# Designing a minibinder against DksA

Our target is the bacterial RNA polymerase-binding transcription factor DksA.

Target sequence: MSRASLSLLDLAGVKPYQMKKDEEYMNEEQILHFRKILNAWHEQIVEEASRTVAHMQDEVTNFPDPADRATQEEEFSLELRNRDRERKLMKKIEATLKKLDTDDFGYCDCCGEEIGIRRLEARPTADLCIDCKTLAEIREKQVAG

Starting binder: DSDDDDEAEEAEEERRKAMLREILAELQELLKAFKEKGGNITSDDLDKIVKAQDIIYKILKSQ

A model of the two together, with the target as the first chain:
């Protein structure tokens, strides 16, 4: 049944993809499916960006007294981290949409294996299969500390 | 405690407000551009929002 990945499917107005017998991986129907998901996700981030600008305009107009500034600082700090995350996510969505326009979408950048429909429905911007992603995360932990 | 300290603090606060008003003007242009672009907003456009938020955050931390 539904998981967190269905929130992206619901946003795009699509159901989980049902594989057909002897269907080729990343055929036109599958590519259309993921294009709908990525476009819907892109539109959501654009809408949130517009609300963020309006909220920032309101906050700047009503700059708080020093006694309230610490609370506003914490709120802005969280918003900044969220927007920085969304900017990075948007960059990945743009790169993924370019892959959809070529024959590169759906294959691991590291080993060339299929990433898989279900993994891509949960993480449409994934560029590594689960094995290569796991190895990369291990290497990151060792370098960071 | 001195009048000079109070005047310096007020001058710094007015400087911060002036900087925030300049950022507000840029945010208004961003919002207008977002509406005109419709769904064609890019990561470069979001970068401008992140930069504006970072400046506001630094102003709020500045006492």
């Amino acid at each position: 049944m539904s998981r967190a990945s269905l929130s992206l499917l619901d946003l795009a107005g699509v159901k989980p993809y049902q594989m057909k017998k002897d269907e080729e991986y990343m055929n036109e129907e599958q590519i259309l499916h993921f294009r709908k998901i990525l476009n819907a996700w892109h539109e959501q981030i654009v809408e949130e960006a517009s609300r963020t600008v309006a909220h920032m305009q309101d906050e700047v107009t009503n700059f708080p007294d020093p006694a309230d500034r610490a609370t506003q600082e914490e709120e802005f700090s969280l918003e900044l981290r969220n927007r920085d995350r969304e900017r990075k996510l948007m960059k990945k969505i743009e790169a993924t949409l370019k892959k959809l326009d070529t024959d590169d979408f759906g294959y691991c950048d590291c080993c060339g294996e299929e990433i898989g429909i279900r993994r891509l429905e949960a993480r449409p911007t994934a560029d590594l299969c689960i094995d290569c992603k796991t190895l990369a995360e291990i290497r990151e932990k060792q370098v960071a500390g | 405690d001195s009048d000079d300290d109070d005047e310096a603090e007020e001058a710094e606060e007015e400087r911060r407000k002036a900087m925030l008003r300049e950022i507000l003007a840029e945010l208004q242009e961003l919002l207008k551009a977002f509406k005109e672009k419709g769904g064609n907003i890019t990561s470069d456009d979001l970068d401008k929002i992140v930069k504006a938020q970072d400046i506001i955050y630094k102003i709020l931390k500045s006492q």

Every structure we discuss is a prediction, and every effect on binding is computed from those structures rather than measured.

## The loop and the second helix

We begin by changing the binder's S to D at position 43, D to N at 47 and I to Y at 59. Computed binding falls sharply. In our reference, the starting design, S43 hydrogen-bonds to target E94, D47 forms a salt bridge with target R87, and I59 rests against target F63. The variant cannot be placed reliably. An acid facing E94 and the loss of the charge facing R87 are both plausible causes.

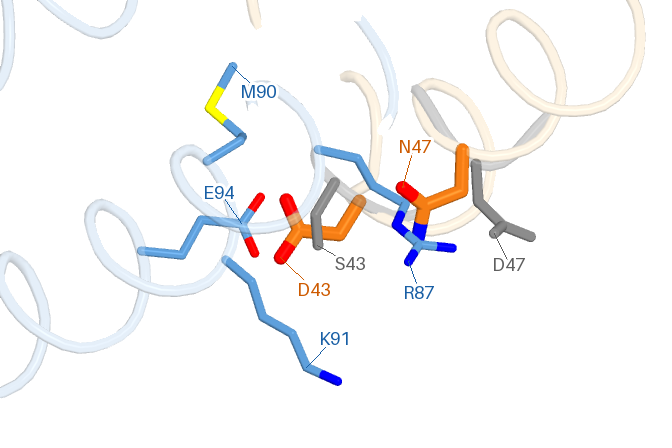
S to D at 43 and D to N at 47, overlaid on the earlier pose near R87, M90, K91 and E94, with old side chains gray, new ones orange and target residues blue. Here and below, any dashes link polar atoms that lie close in one sampled model; the discussion ignores those that don't recur across predictions.

Next come I to A at position 41 and I to V at 49. This variant is more likely to bind, by the model, and becomes the reference. A41 keeps its backbone hydrogen bond to target H42 and its contact with target V46. Position 49 draws back from target A49 and V53, while binder L46 gains target R83 and E86. Perhaps less bulk lets the helix settle differently.

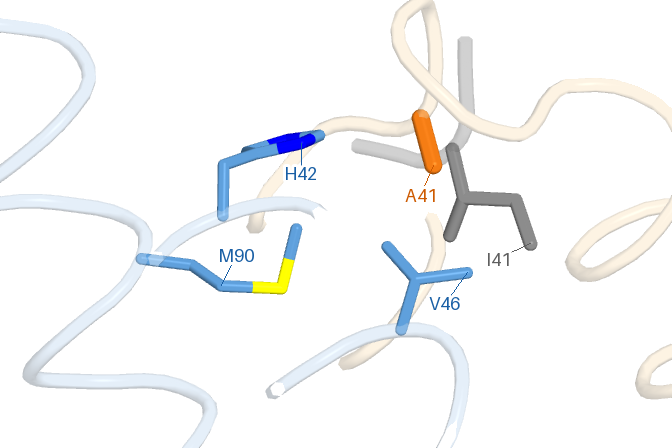
I to A at 41, with target H42, V46 and M90.

What if we reverse just one change, A to I at position 41? Computed binding holds about level, so we keep A41. Either residue contacts target H42 and V46, which suggests that V49 supplied the previous gain.

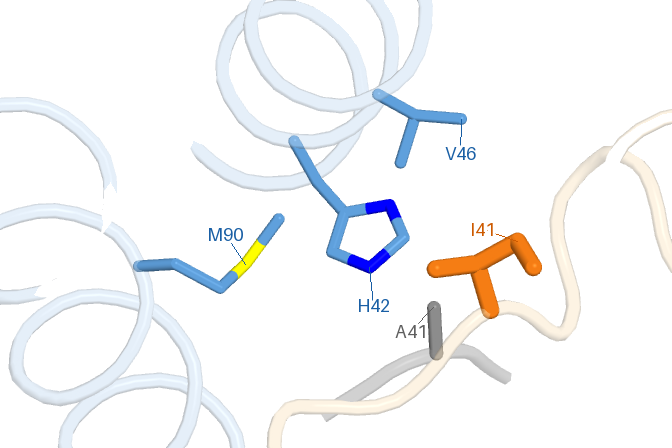
A to I at 41, with target H42, V46 and M90.

Now take G to Q at position 39, A to G at 41 and K to G at 61. Together they are predicted to weaken binding greatly. The reference has A41 against target V46 and K61 against target E73; the variant has no dependable pose. The new glycines remove those side chains and may loosen the backbone.

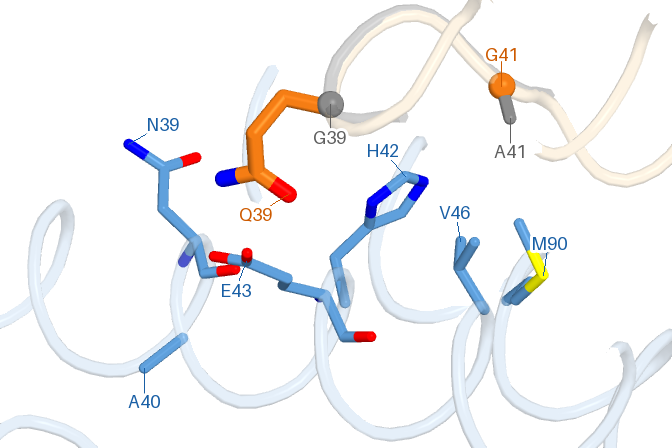
A to G at 41 and G to Q at 39, near target H42, E43 and V46.

With T to E at position 42 and S to W at 43, computed binding drops steeply, and the model cannot settle on a complex. T42 only grazes target M90 and E94, but tryptophan lacks the small hydroxyl group that S43 offers E94. The new glutamate might also repel that acid.

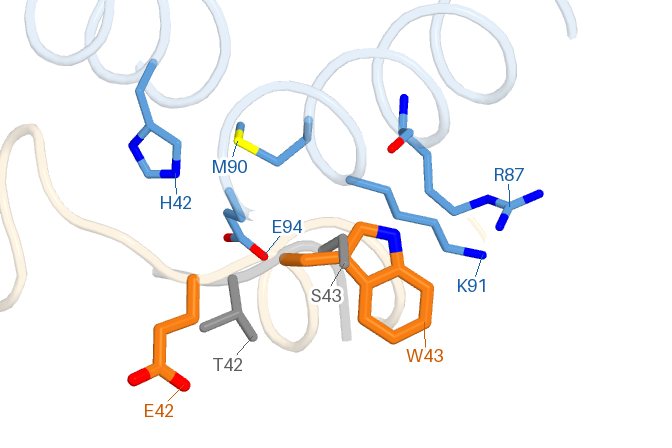
S to W at 43 and T to E at 42, near target M90, K91 and E94.

## The middle of the second helix

A single change, Q to A at position 53, makes the variant less likely to bind, by the model. Glutamine lies against target M56 and hydrogen-bonds to target R83. Alanine gives up both and contacts target F76 instead, so this site seems to want a longer side chain.

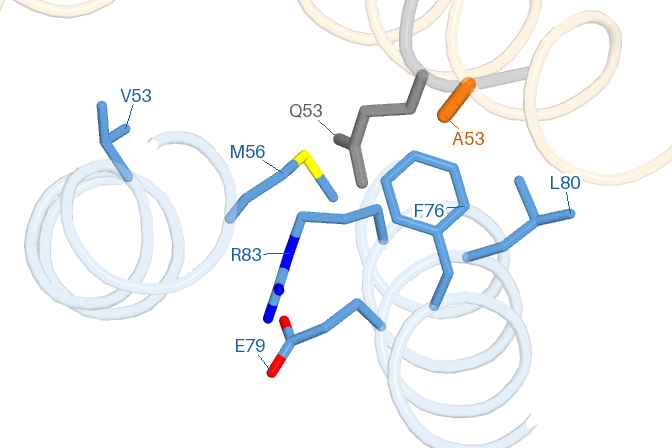
Q to A at 53, with target M56, F76 and R83.

Changing L to F at position 46 is predicted to weaken binding severely. Leucine nestles among target R83, E86, R87 and M90, and with phenylalanine no trustworthy pose emerges. Both are hydrophobic, so I would suspect the shape of the rigid ring.

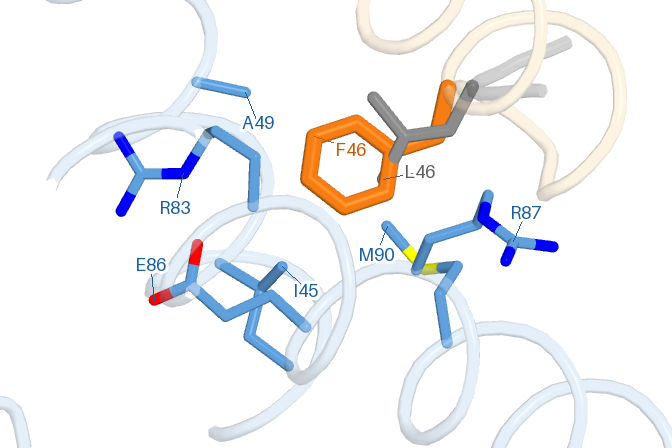
L to F at 46, among target R83, E86, R87 and M90.

With Y to V at position 57, computed binding goes up, and this variant becomes the reference. Tyrosine stretches across target E73, S77 and L80. Valine instead meets the ring of target F76, and binder L60 picks up target E73. A compact hydrophobic group may let the helix sit more snugly here.

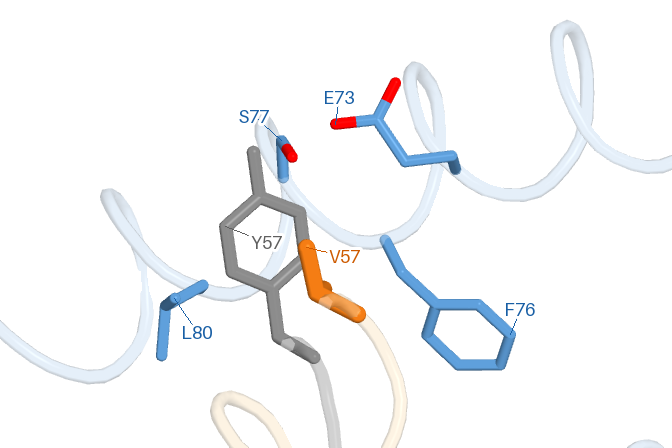
Y to V at 57, with target E73, F76, S77 and L80.

## The first helix and its neighbours

Let us pair F to Y at position 34 with I to V at 56. By the model, this variant is far less likely to bind. F34 covers target V46, A49, S50 and V53, whereas tyrosine only brushes V46. I56 reaches target M56, V60 and F76, whereas valine just skims M56. Both sites lose hydrophobic contact, and either could be responsible.

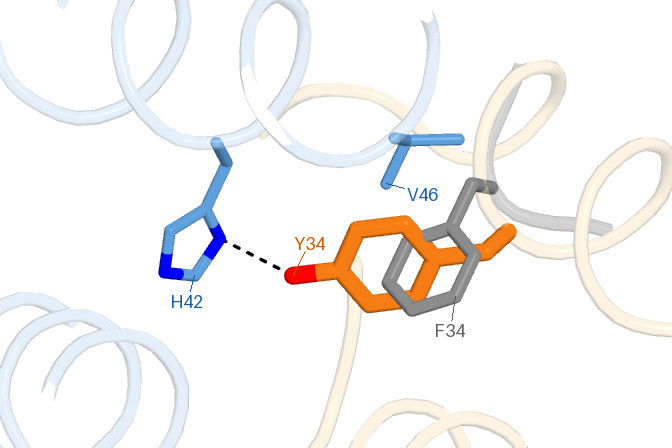
F to Y at 34, with the old binder overlaid on the new pose, near target H42 and V46.

Back in the loop, G to P at position 39 leaves computed binding essentially unchanged, and we keep glycine. A faint contact with target H42 becomes a faint one with target V46. Binder A41 loses its backbone hydrogen bond while Q28 gains target V60, so the shifts may offset each other.

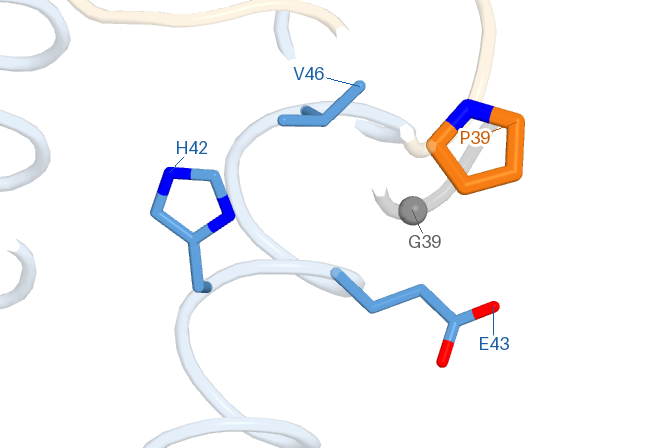
G to P at 39, with target H42, E43 and V46.

Now we combine E to D at position 13, L to V at 20 and A to Q at 41. Computed binding goes down a long way. D13 loses the salt bridge to target R69, and V20 scarcely reaches target F63, where leucine met both V60 and F63. Q41 keeps target V46 but loses the backbone bond to target H42. The shorter side chains at 13 and 20 keep their chemistry but apparently lack the reach.

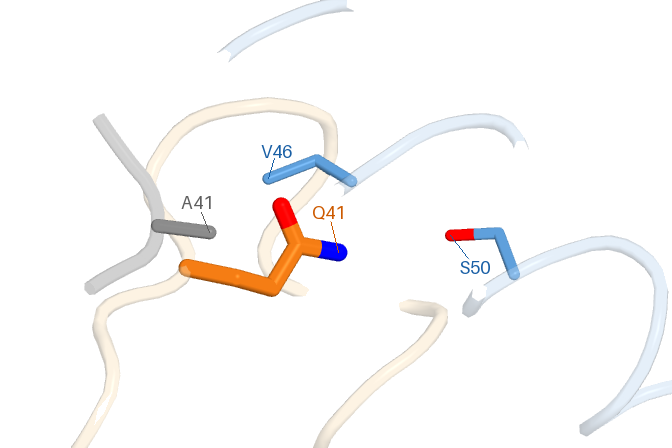
A to Q at 41, with target V46 and S50.

## Where both helices meet the target

Consider D to G at position 6, L to M at 46 and Q to L at 53. These changes are predicted to strengthen binding, and all carry into the new reference. Position 6 stays off the interface. M46 lies along target R83 and R87, where leucine touched A49, R87 and M90. L53 keeps glutamine's current contacts with target M56, E79 and L80, and adds F76 and R83. Leucine suits such a largely hydrophobic patch, though we cannot credit it alone.

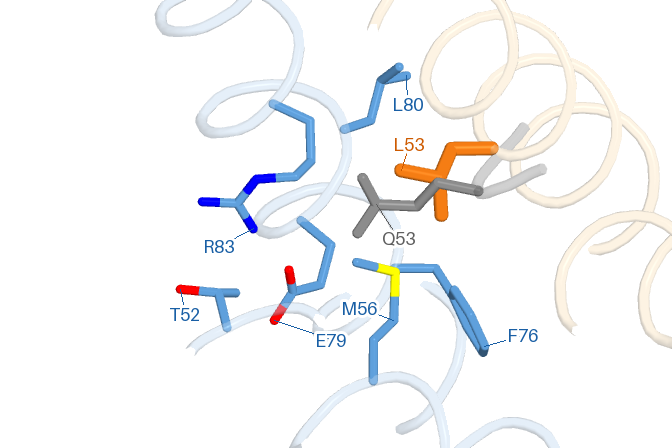
Q to L at 53, among target M56, F76, E79, L80 and R83.

Shortening Q to N at position 28 sends computed binding down. Glutamine touches target Q57 and V60 and hydrogen-bonds to target T61. Asparagine bonds to Q57 instead and loses the others, probably because it is one carbon shorter.

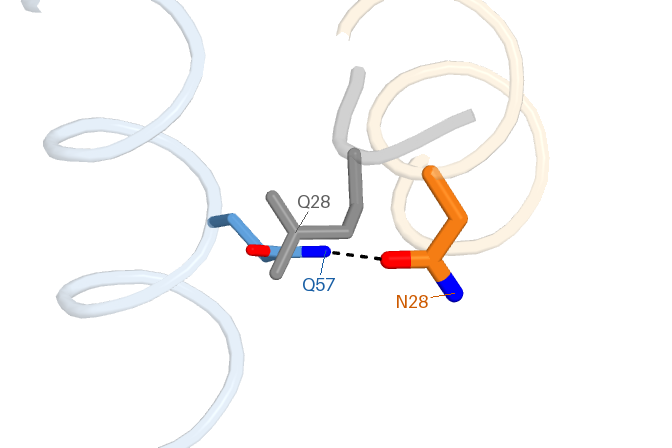
Q to N at 28, with the old binder overlaid on the new pose, beside target Q57.

A to M at position 41 with D to F at 54 gives a variant much less likely to bind, by the model. Locally, things look reasonable: M41 engages target H42 and V46, and F54 adds target D84 to the existing contact with L80. But the pose shifts, separating binder L24 from target F76, binder F34 from target A49, and binder M46 from target R83. Added bulk may be displacing the binder.

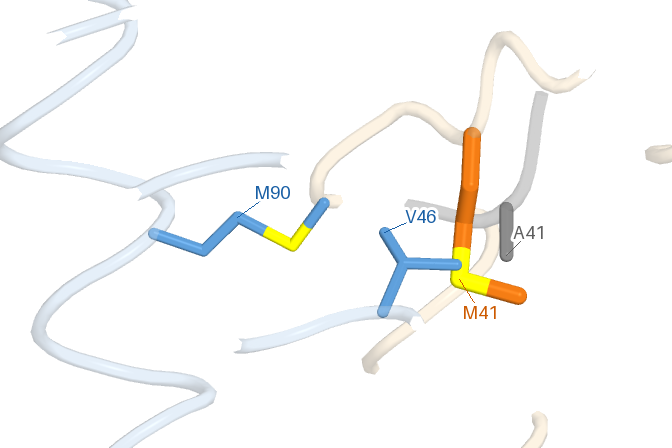
A to M at 41, with target V46 and M90.

Next, K to R at position 17, K to I at 32 and L to P at 60 are predicted to weaken binding. Positions 17 and 32 are marginal to the interface before and after. L60, however, lies against target R69, Q72, E73 and F76, while proline only grazes R69, and binder E13 loses its salt bridge. Proline, which also disrupts helices, is the likeliest cause.

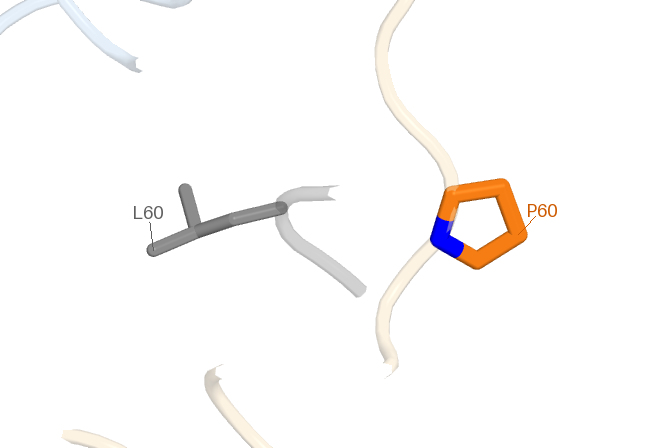
L to P at 60, with the old binder overlaid on the new pose and no target residue close enough to draw.

Computed binding hardly moves with L to A at position 30 and A to I at 33. Neither position makes lasting contact with the target in either design, and the reference stands.

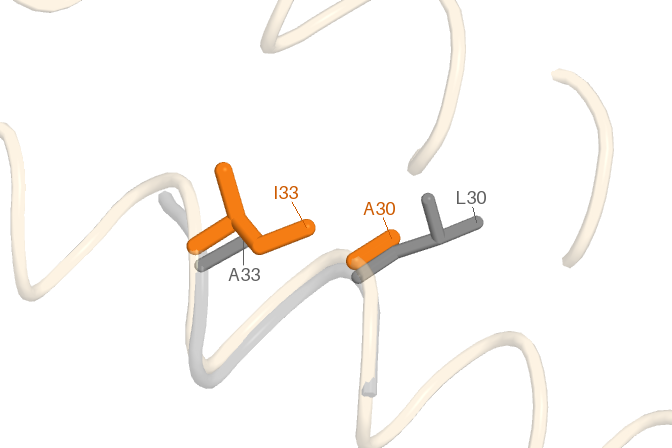
L to A at 30 and A to I at 33, with no target residue close enough to draw.

Changing M to D at position 46 and V to W at 50 brings a large drop in computed binding. Both original residues rest against target R83 and R87, with V50 also touching D84, and the variant finds no reliable placement. Aspartate might seem suited to arginines, but it removes hydrophobic contact with their stems, and tryptophan may simply be too big.

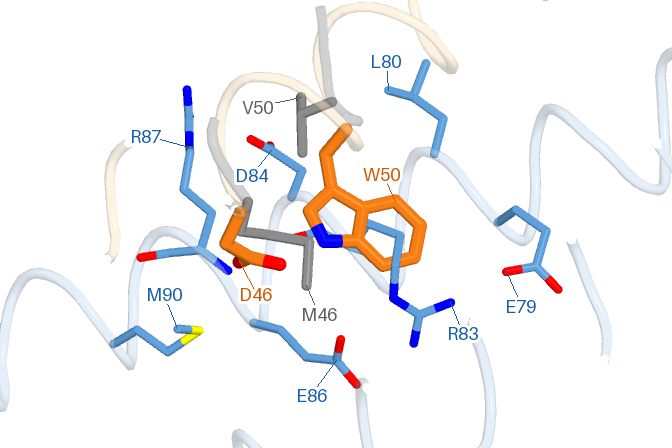
V to W at 50 and M to D at 46, overlaid on the earlier pose near target R83, D84 and R87.

## What DksA asks of a binder

Our best design carries G6, A41, M46, V49, L53 and V57. By the model, it is far more likely to bind than the start, and its interface is predicted with confidence.

Final binder: DSDDDGEAEEAEEERRKAMLREILAELQELLKAFKEKGGNATSDDMDKVVKALDIIVKILKSQ

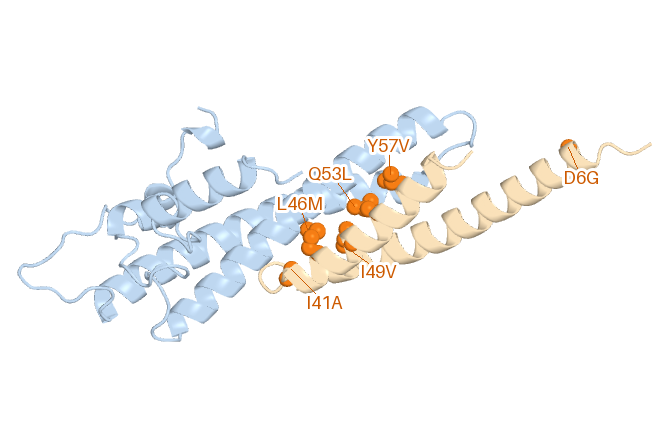
The final complex, with the target pale blue, the binder pale orange and the changed side chains as orange spheres.

The predictions favor aliphatic side chains along the binder's second helix: L53, I56, V57 and L60 gather around target F76, while M46 and V50 lie along target R83 and R87. Valine is also favored at 49. On the first helix, L20, L24, L31 and F34 cover the target's hydrophobic stretch from A49 to F63.

Around that core, the favored design keeps polar partners of the right length: binder E13 for target R69, Q28 for T61, S43 for E94 and D47 for R87. Of these, only Q28 was tested alone.

The predictions argue against an aromatic ring at 46 or 57 and against shortening 28 or 53. With less certainty, because these changes came in groups, they also discourage bulk at 43, 50 or 54, shorter side chains at 13, 20 or 56, tyrosine at 34 and proline at 60.